User: What surface of the target does this minibinder cover? The target is a bacterial DOPA 4,5-dioxygenase.

Target sequence: MEKDIIKITGFHAHVYFDPMSREAATRIREGLDTKFDVRLGRWHDQPVGPHPKAMYQVAFLPNQFDKVVPWLMLNREGLVILVHPETGNDVADHTDNSLWLGEKLELNIDFLRR

Starting binder sequence: RKKRRVFIMAVRAADGSVKYMVWVREGDEKYPAAISDNKGKVIYDSRAEAEAQKRKVEAALRRQERRRR

Predicted starting complex, target first:
Amino acid sequence: MEKDIIKITGFHAHVYFDPMSREAATRIREGLDTKFDVRLGRWHDQPVGPHPKAMYQVAFLPNQFDKVVPWLMLNREGLVILVHPETGNDVADHTDNSLWLGEKLELNIDFLRR
Amino acid sequence: RKKRRVFIMAVRAADGSVKYMVWVREGDEKYPAAISDNKGKVIYDSRAEAEAQKRKVEAALRRQERRRR
Repeated sequence: MEKDIIKITGFHAHVYFDPMSREAATRIREGLDTKFDVRLGRWHDQPVGPHPKAMYQVAFLPNQFDKVVPWLMLNREGLVILVHPETGNDVADHTDNSLWLGEKLELNIDFLRR
Repeated sequence: RKKRRVFIMAVRAADGSVKYMVWVREGDEKYPAAISDNKGKVIYDSRAEAEAQKRKVEAALRRQERRRR
């Protein structure tokens, strides 16, 4: 069987925070919404799914990658941010296909296995 | 028809290491590309791995173009 190209059509970023840094997360969120073509997910003030702490999701298309990611690198105010593609393989996207800004958090990968 | 070009994008990871991705540019659109039998791997730890992947993506694009005539 010939190898086919998988076109990656989306990315997610997850901005992690705690109660002491929620205001910084708010500033980042407002900057993203104002400056780029992104979709902002709900605030999750408690861990959900594979995420070990509070976060919100940011969805964006590949054309935004080289605008959004450098901006996050410079404007994250010390918050940890996970960036990953949407390949259809959730486990790989949160492990081998992940980019971490700041420290790497330990994700609850078992939530992604199905 | 717009020509599809393959290029490598480098990104600095949290630990100071450089990660590599293989992208396709088609007109004003660009997107990462993976190969179906490589578990959808997008991020590579070495330039050499990314270059090998780039060659595979280029070959796959050429095959698609031959099939479309």

Reply: It covers the target's N-terminal stretch from E2 to F11, the helical patch from P62 to D66, and the region around P85, N97 and L99. The binder's third strand pairs with the target backbone at I6 and I8. All structures and binding outcomes here are computed, and none has been checked by experiment.

User: The first step is I35A. What does it do?

Reply: Binder I35, in the third strand, packs against target K3. With alanine the modelled interface deteriorates sharply, and no reliable pose emerges. The larger side chain probably helps seat the strand.

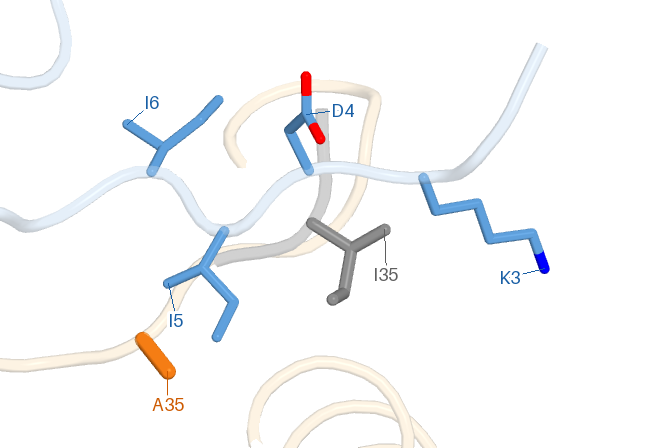
I35A laid onto the earlier pose near target K3 to I6, with the old side chain gray, the new one orange and target residues blue. These views use one predicted model apiece and draw its polar contacts as dashes; the description keeps to bonds found in a majority of the models.

User: What about M9Q?

Reply: M9, in the binder's first strand, rests on target F65. Computed binding goes down. Glutamine still reaches F65, but its polar amide is probably a poorer partner for an aromatic ring than methionine is.

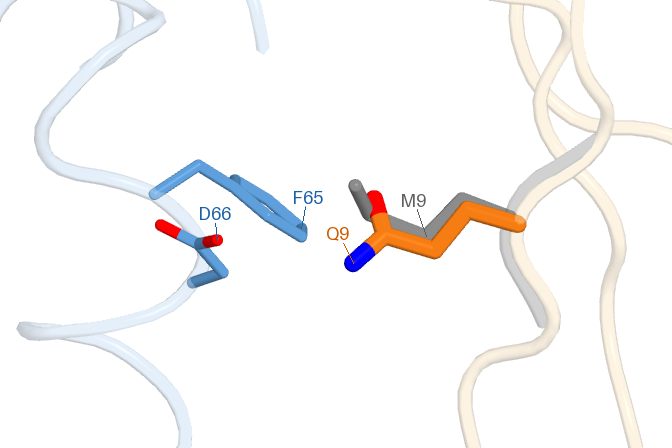
M9Q beside target F65 and D66.

User: And M21I?

Reply: M21 meets the same F65 from the binder's second strand. The substitution is predicted to be neutral. Isoleucine keeps the contact, suggesting that either hydrophobic shape serves here. The parent sequence, the best design so far, keeps methionine.

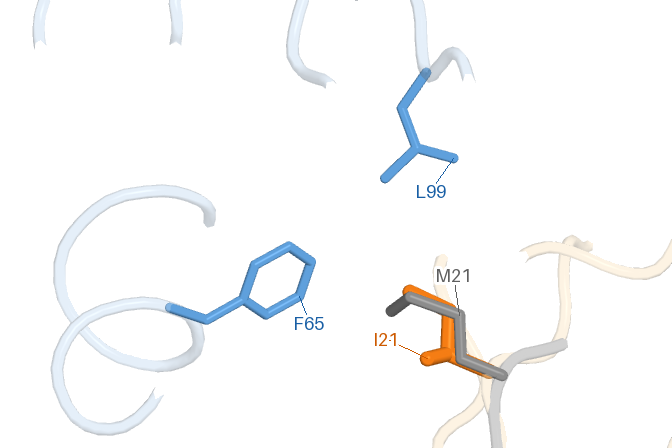
M21I with target F65 and L99.

User: What happens with A14S and W23F together?

Reply: Binder A14, in a loop, grazes target W100 and G102, while W23, in the second strand, lies against target F11, P62 and F65. Predicted affinity is essentially unchanged, and neither substitution is kept. S14 hydrogen-bonds to the backbone of W100 and G102 and touches L101, whereas the smaller F23 retains only F65. Gains and losses may cancel.

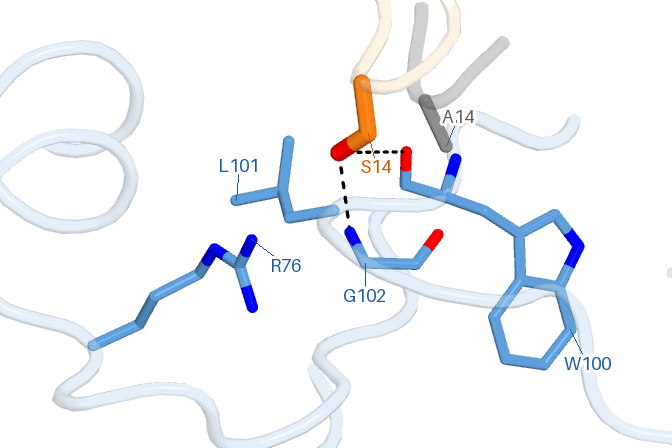
A14S near target W100, L101 and G102.

User: How does I43V fare?

Reply: Binder I43, a loop residue, hydrogen-bonds through its backbone to target N97 and sits against N97 and L99. The modelled interface improves, so V43 enters the parent sequence. Valine makes the same contacts, which leaves the gain unexplained; a smaller side chain may simply fit more easily.

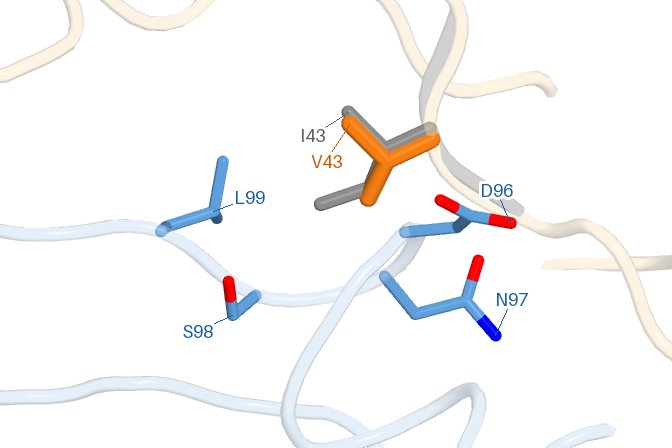
I43V alongside target N97 and L99.

User: What does P32A do?

Reply: P32, in the binder's third strand, forms a backbone hydrogen bond with target I8 and nestles against I8, F11 and P62. Computed binding falls steeply, with no dependable pose. Proline's ring likely both fills this hydrophobic spot and restrains the backbone.

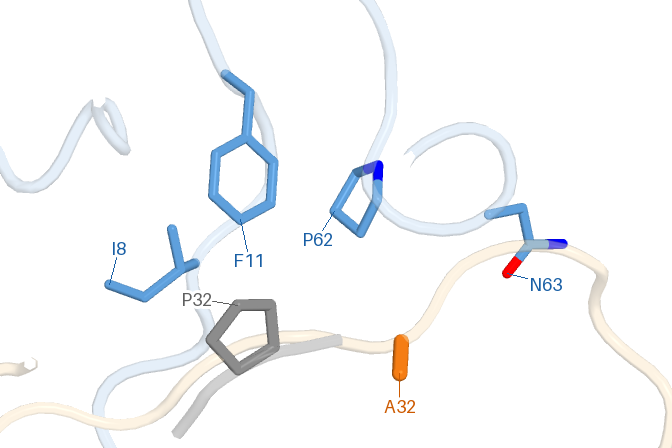
P32A laid onto the earlier pose near target I8, F11 and P62.

User: And P32A combined with V43I?

Reply: This replaces the proline facing target I8, F11 and P62, and returns isoleucine to the position beside target N97 and L99. The pair is predicted to be strongly deleterious. No convincing complex forms, as with P32A alone, so the step says little about position 43.

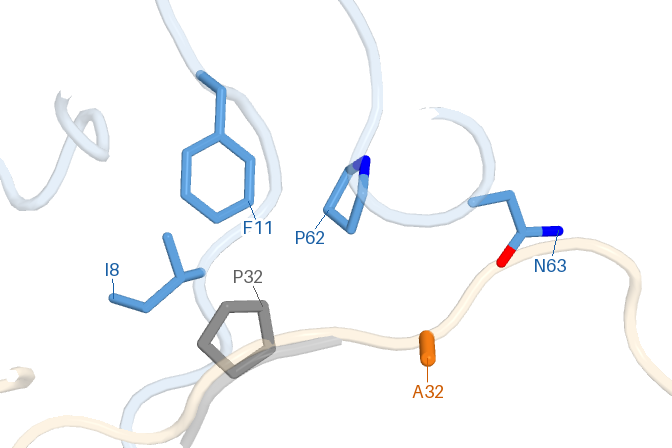
P32A laid onto the earlier pose beside target I8, F11, P62 and N63.

User: What comes of A34M?

Reply: Binder A34, also in the third strand, pairs backbone to backbone with target I6. Predicted affinity is much lower, and the binder cannot be placed with confidence. A long side chain may crowd the interface and prevent the strands from closing together.

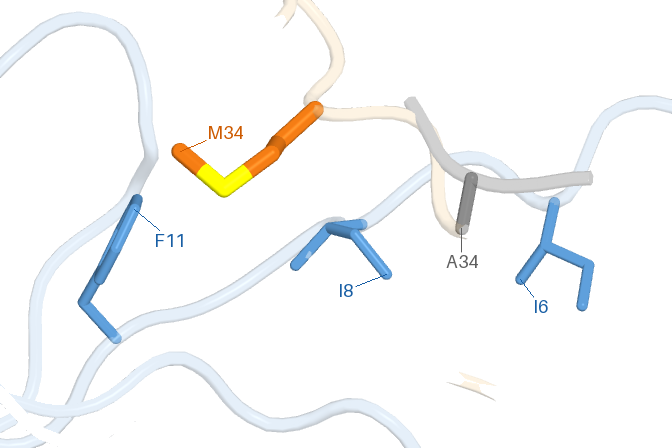
A34M laid onto the earlier pose near target I6, I8 and F11.

User: How about K19H?

Reply: K19, in the binder's second strand, leans on target L99. The modelled interface deteriorates. Histidine also touches L99, so the contacts offer no clear explanation, though lysine's flexible hydrocarbon chain may fit the leucine better than a rigid ring.

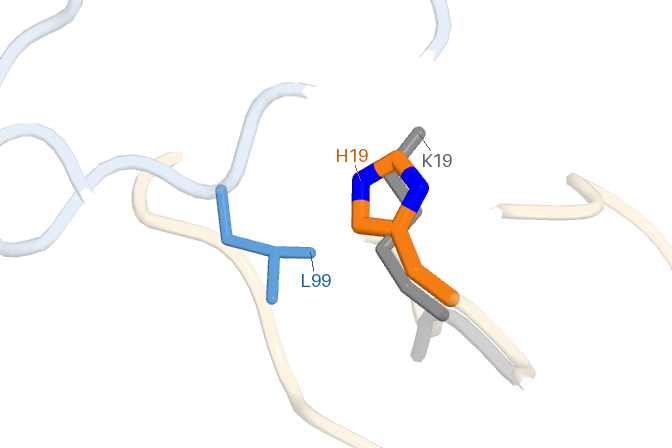
K19H next to target L99.

User: And K19Y with K41Q?

Reply: Besides the lysine on target L99, this changes binder K41, a loop residue that only brushes target D96 and N97. Computed binding drops a long way. Y19 stays on L99, Q41 skims N97, and binder M21 now reaches target F11. A ring at 19 may again fit poorly, or the charge near D96 may be missed; the effects cannot be separated.

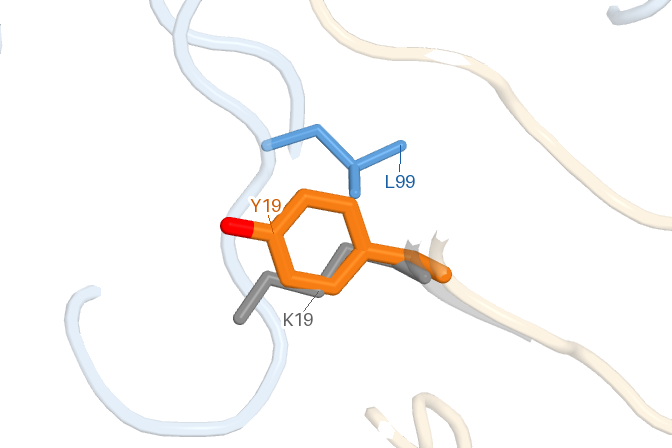
K19Y next to target L99.

User: What is the result of I35S?

Reply: The binder isoleucine against target K3 becomes small and polar. Predicted affinity is far lower. The pose shifts, and serine scarcely reaches target D4 and I5. Binder D37 loses its salt bridge to K3, and binder V57 and A60 come away from I5. Together with I35A, this suggests that hydrophobic bulk here holds the arrangement in place.

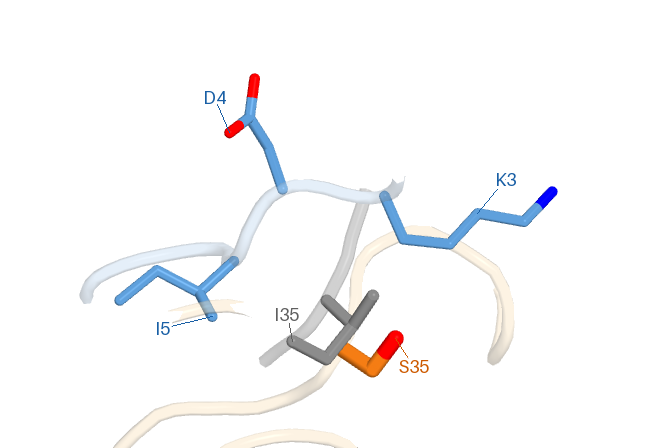
I35S with target K3, D4 and I5.

User: What about A14P plus K30T?

Reply: In the current parent sequence, A14 pairs with the backbone of target W100 and contacts W100 and E103. Binder K30, in the third strand, touches and hydrogen-bonds to target N63 and forms a salt bridge with D66. The combination is predicted to be deleterious. P14, lacking a backbone NH, loses the W100 bond and rests on L101. T30 hardly meets P62 and N63, and binder D28 also loses its bond to N63. Either substitution could be responsible.

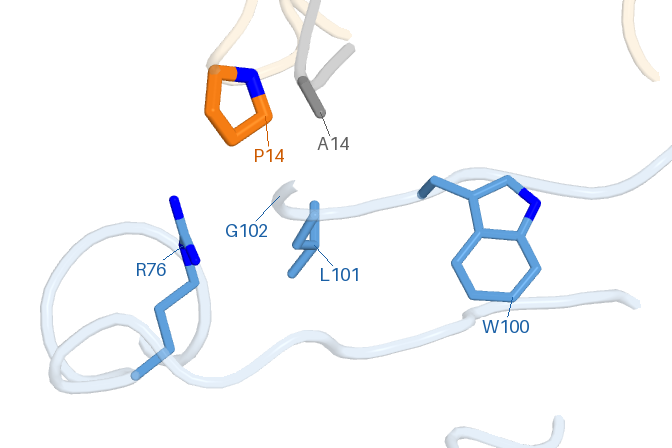
A14P near target W100, L101 and G102, with the old binder laid onto the new pose.

User: How does Y31R turn out?

Reply: Y31, in the binder's third strand, lies against target K7 and P62. The modelled interface deteriorates greatly. Arginine keeps P62 and hydrogen-bonds to the I8 backbone, but binder P32 loses its own bond to I8. The salt bridge from binder E29 to K7 also goes, as does the contact of binder V57 with I5. A positive charge beside K7 may unsettle the strand pairing.

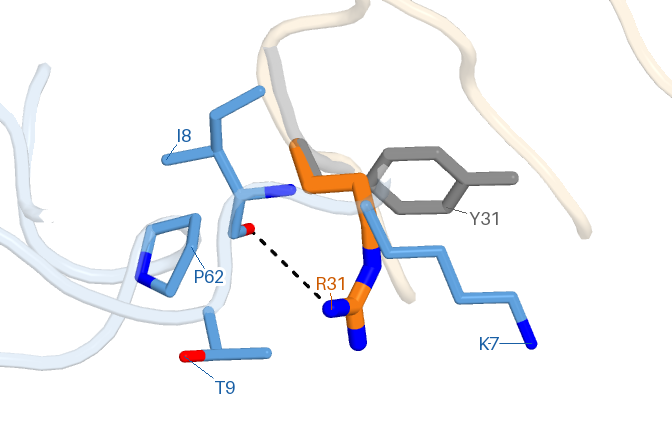
Y31R among target K7, I8, T9 and P62.

User: And W23F together with K30T?

Reply: Binder W23 spans target F11, P62 and F65, and binder K30 engages target N63 and D66. Computed binding goes down severely, leaving no trustworthy pose. Each substitution costs less in its earlier pairing, so weakening neighbouring hydrophobic and polar contacts at once may be too much for this patch.

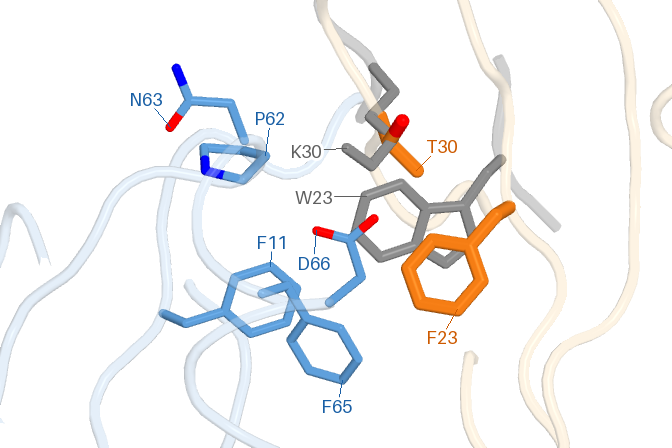
W23F and K30T facing target F11, P62, N63, F65 and D66.

User: What does P32G give?

Reply: The binder proline against target I8, F11 and P62 gives way to a residue with no side chain. This is predicted to be highly deleterious, and no pose is well supported. Like alanine, glycine presumably leaves the spot underfilled and the strand too flexible.

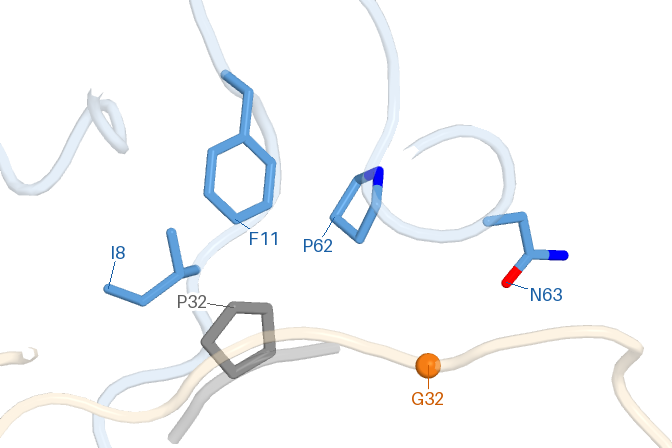
P32G laid onto the earlier pose near target I8, F11 and P62.

User: What happens with A13M and S36R?

Reply: Binder A13, in the first strand, only just reaches target W100. Binder S36, in a loop, hydrogen-bonds to the backbone of target D4 and touches D4 and I6. Predicted affinity is higher, and both substitutions join the parent sequence. M13 settles against L99 and W100. R36 keeps the backbone pairing with D4 and the I6 contact, but gives up serine's side-chain bond. Added hydrophobic contact could help, as could a positive charge near the acidic E2 and D4, but neither substitution is tested alone.

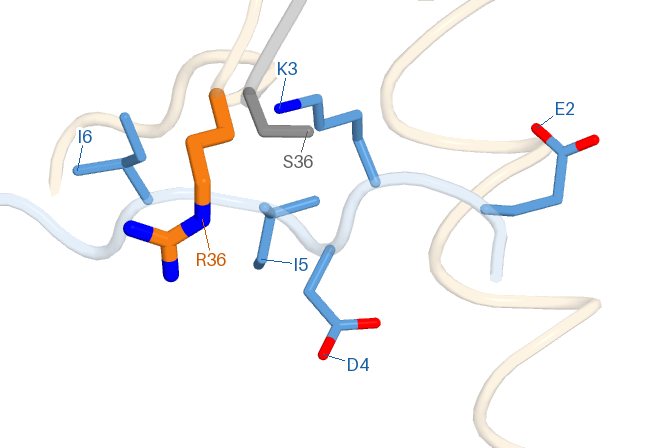
S36R along target E2 to I6.

User: And P32A in this new parent sequence?

Reply: Binder P32 still bonds to target I8 and sits against I8, F11 and P62. Computed binding again plunges, without a credible pose. M13 and R36 apparently cannot compensate for the missing ring.

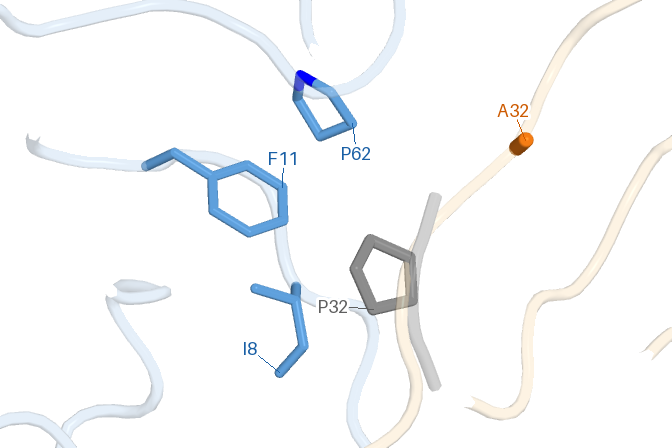
P32A laid onto the earlier pose beside target I8, F11 and P62.

User: What about D37S?

Reply: Binder D37, in a loop, now touches target K3 without a salt bridge. The substitution is predicted to be neutral and is not kept. Serine has no lasting target contact, while binder R36 picks up target E2, so the K3 contact here seems dispensable.

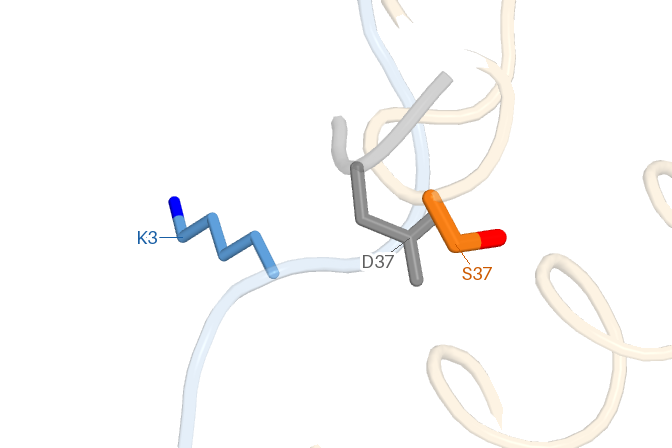
D37S near target K3.

User: Which design is best overall, and what does this target want from a binder?

Reply: The best predicted design carries I43V, A13M and S36R, and its modelled interface is confident and improved over the start.

Final binder sequence: RKKRRVFIMAVRMADGSVKYMVWVREGDEKYPAAIRDNKGKVVYDSRAEAEAQKRKVEAALRRQERRRR

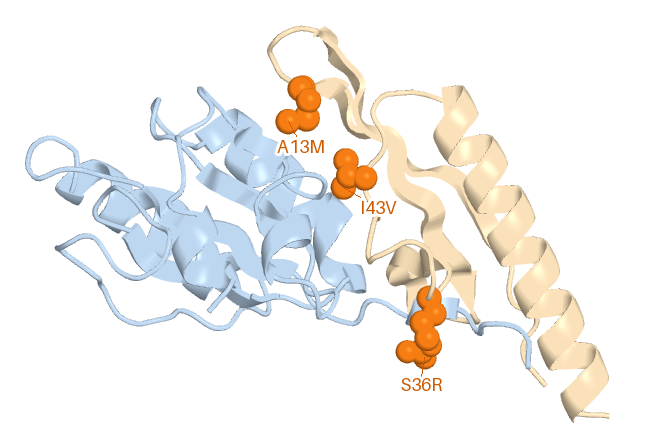
The final complex, with the target pale blue, the binder pale orange and side chains that differ from the start as orange spheres.

The predictions favor a binder strand paired along target D4, I6 and I8. That means proline at binder position 32 against I8, F11 and P62, a small residue at 34, hydrophobic bulk at 35, and tyrosine at 31 beside target K7.

On the target's helical patch, they favor hydrophobic side chains around F65, with methionine at binder position 9 and methionine or isoleucine at 21. Tryptophan at 23 and lysine at 30, which reaches target D66, are best left in place. Around target N97, L99 and W100, they favor valine at 43, lysine at 19 and methionine at 13, the last supported only in combination with arginine at 36.

The changes they disfavor are shrinking binder positions 32 or 35, a long side chain at 34, arginine at 31, a polar amide at 9, rings at 19, and trimming 23 and 30 together.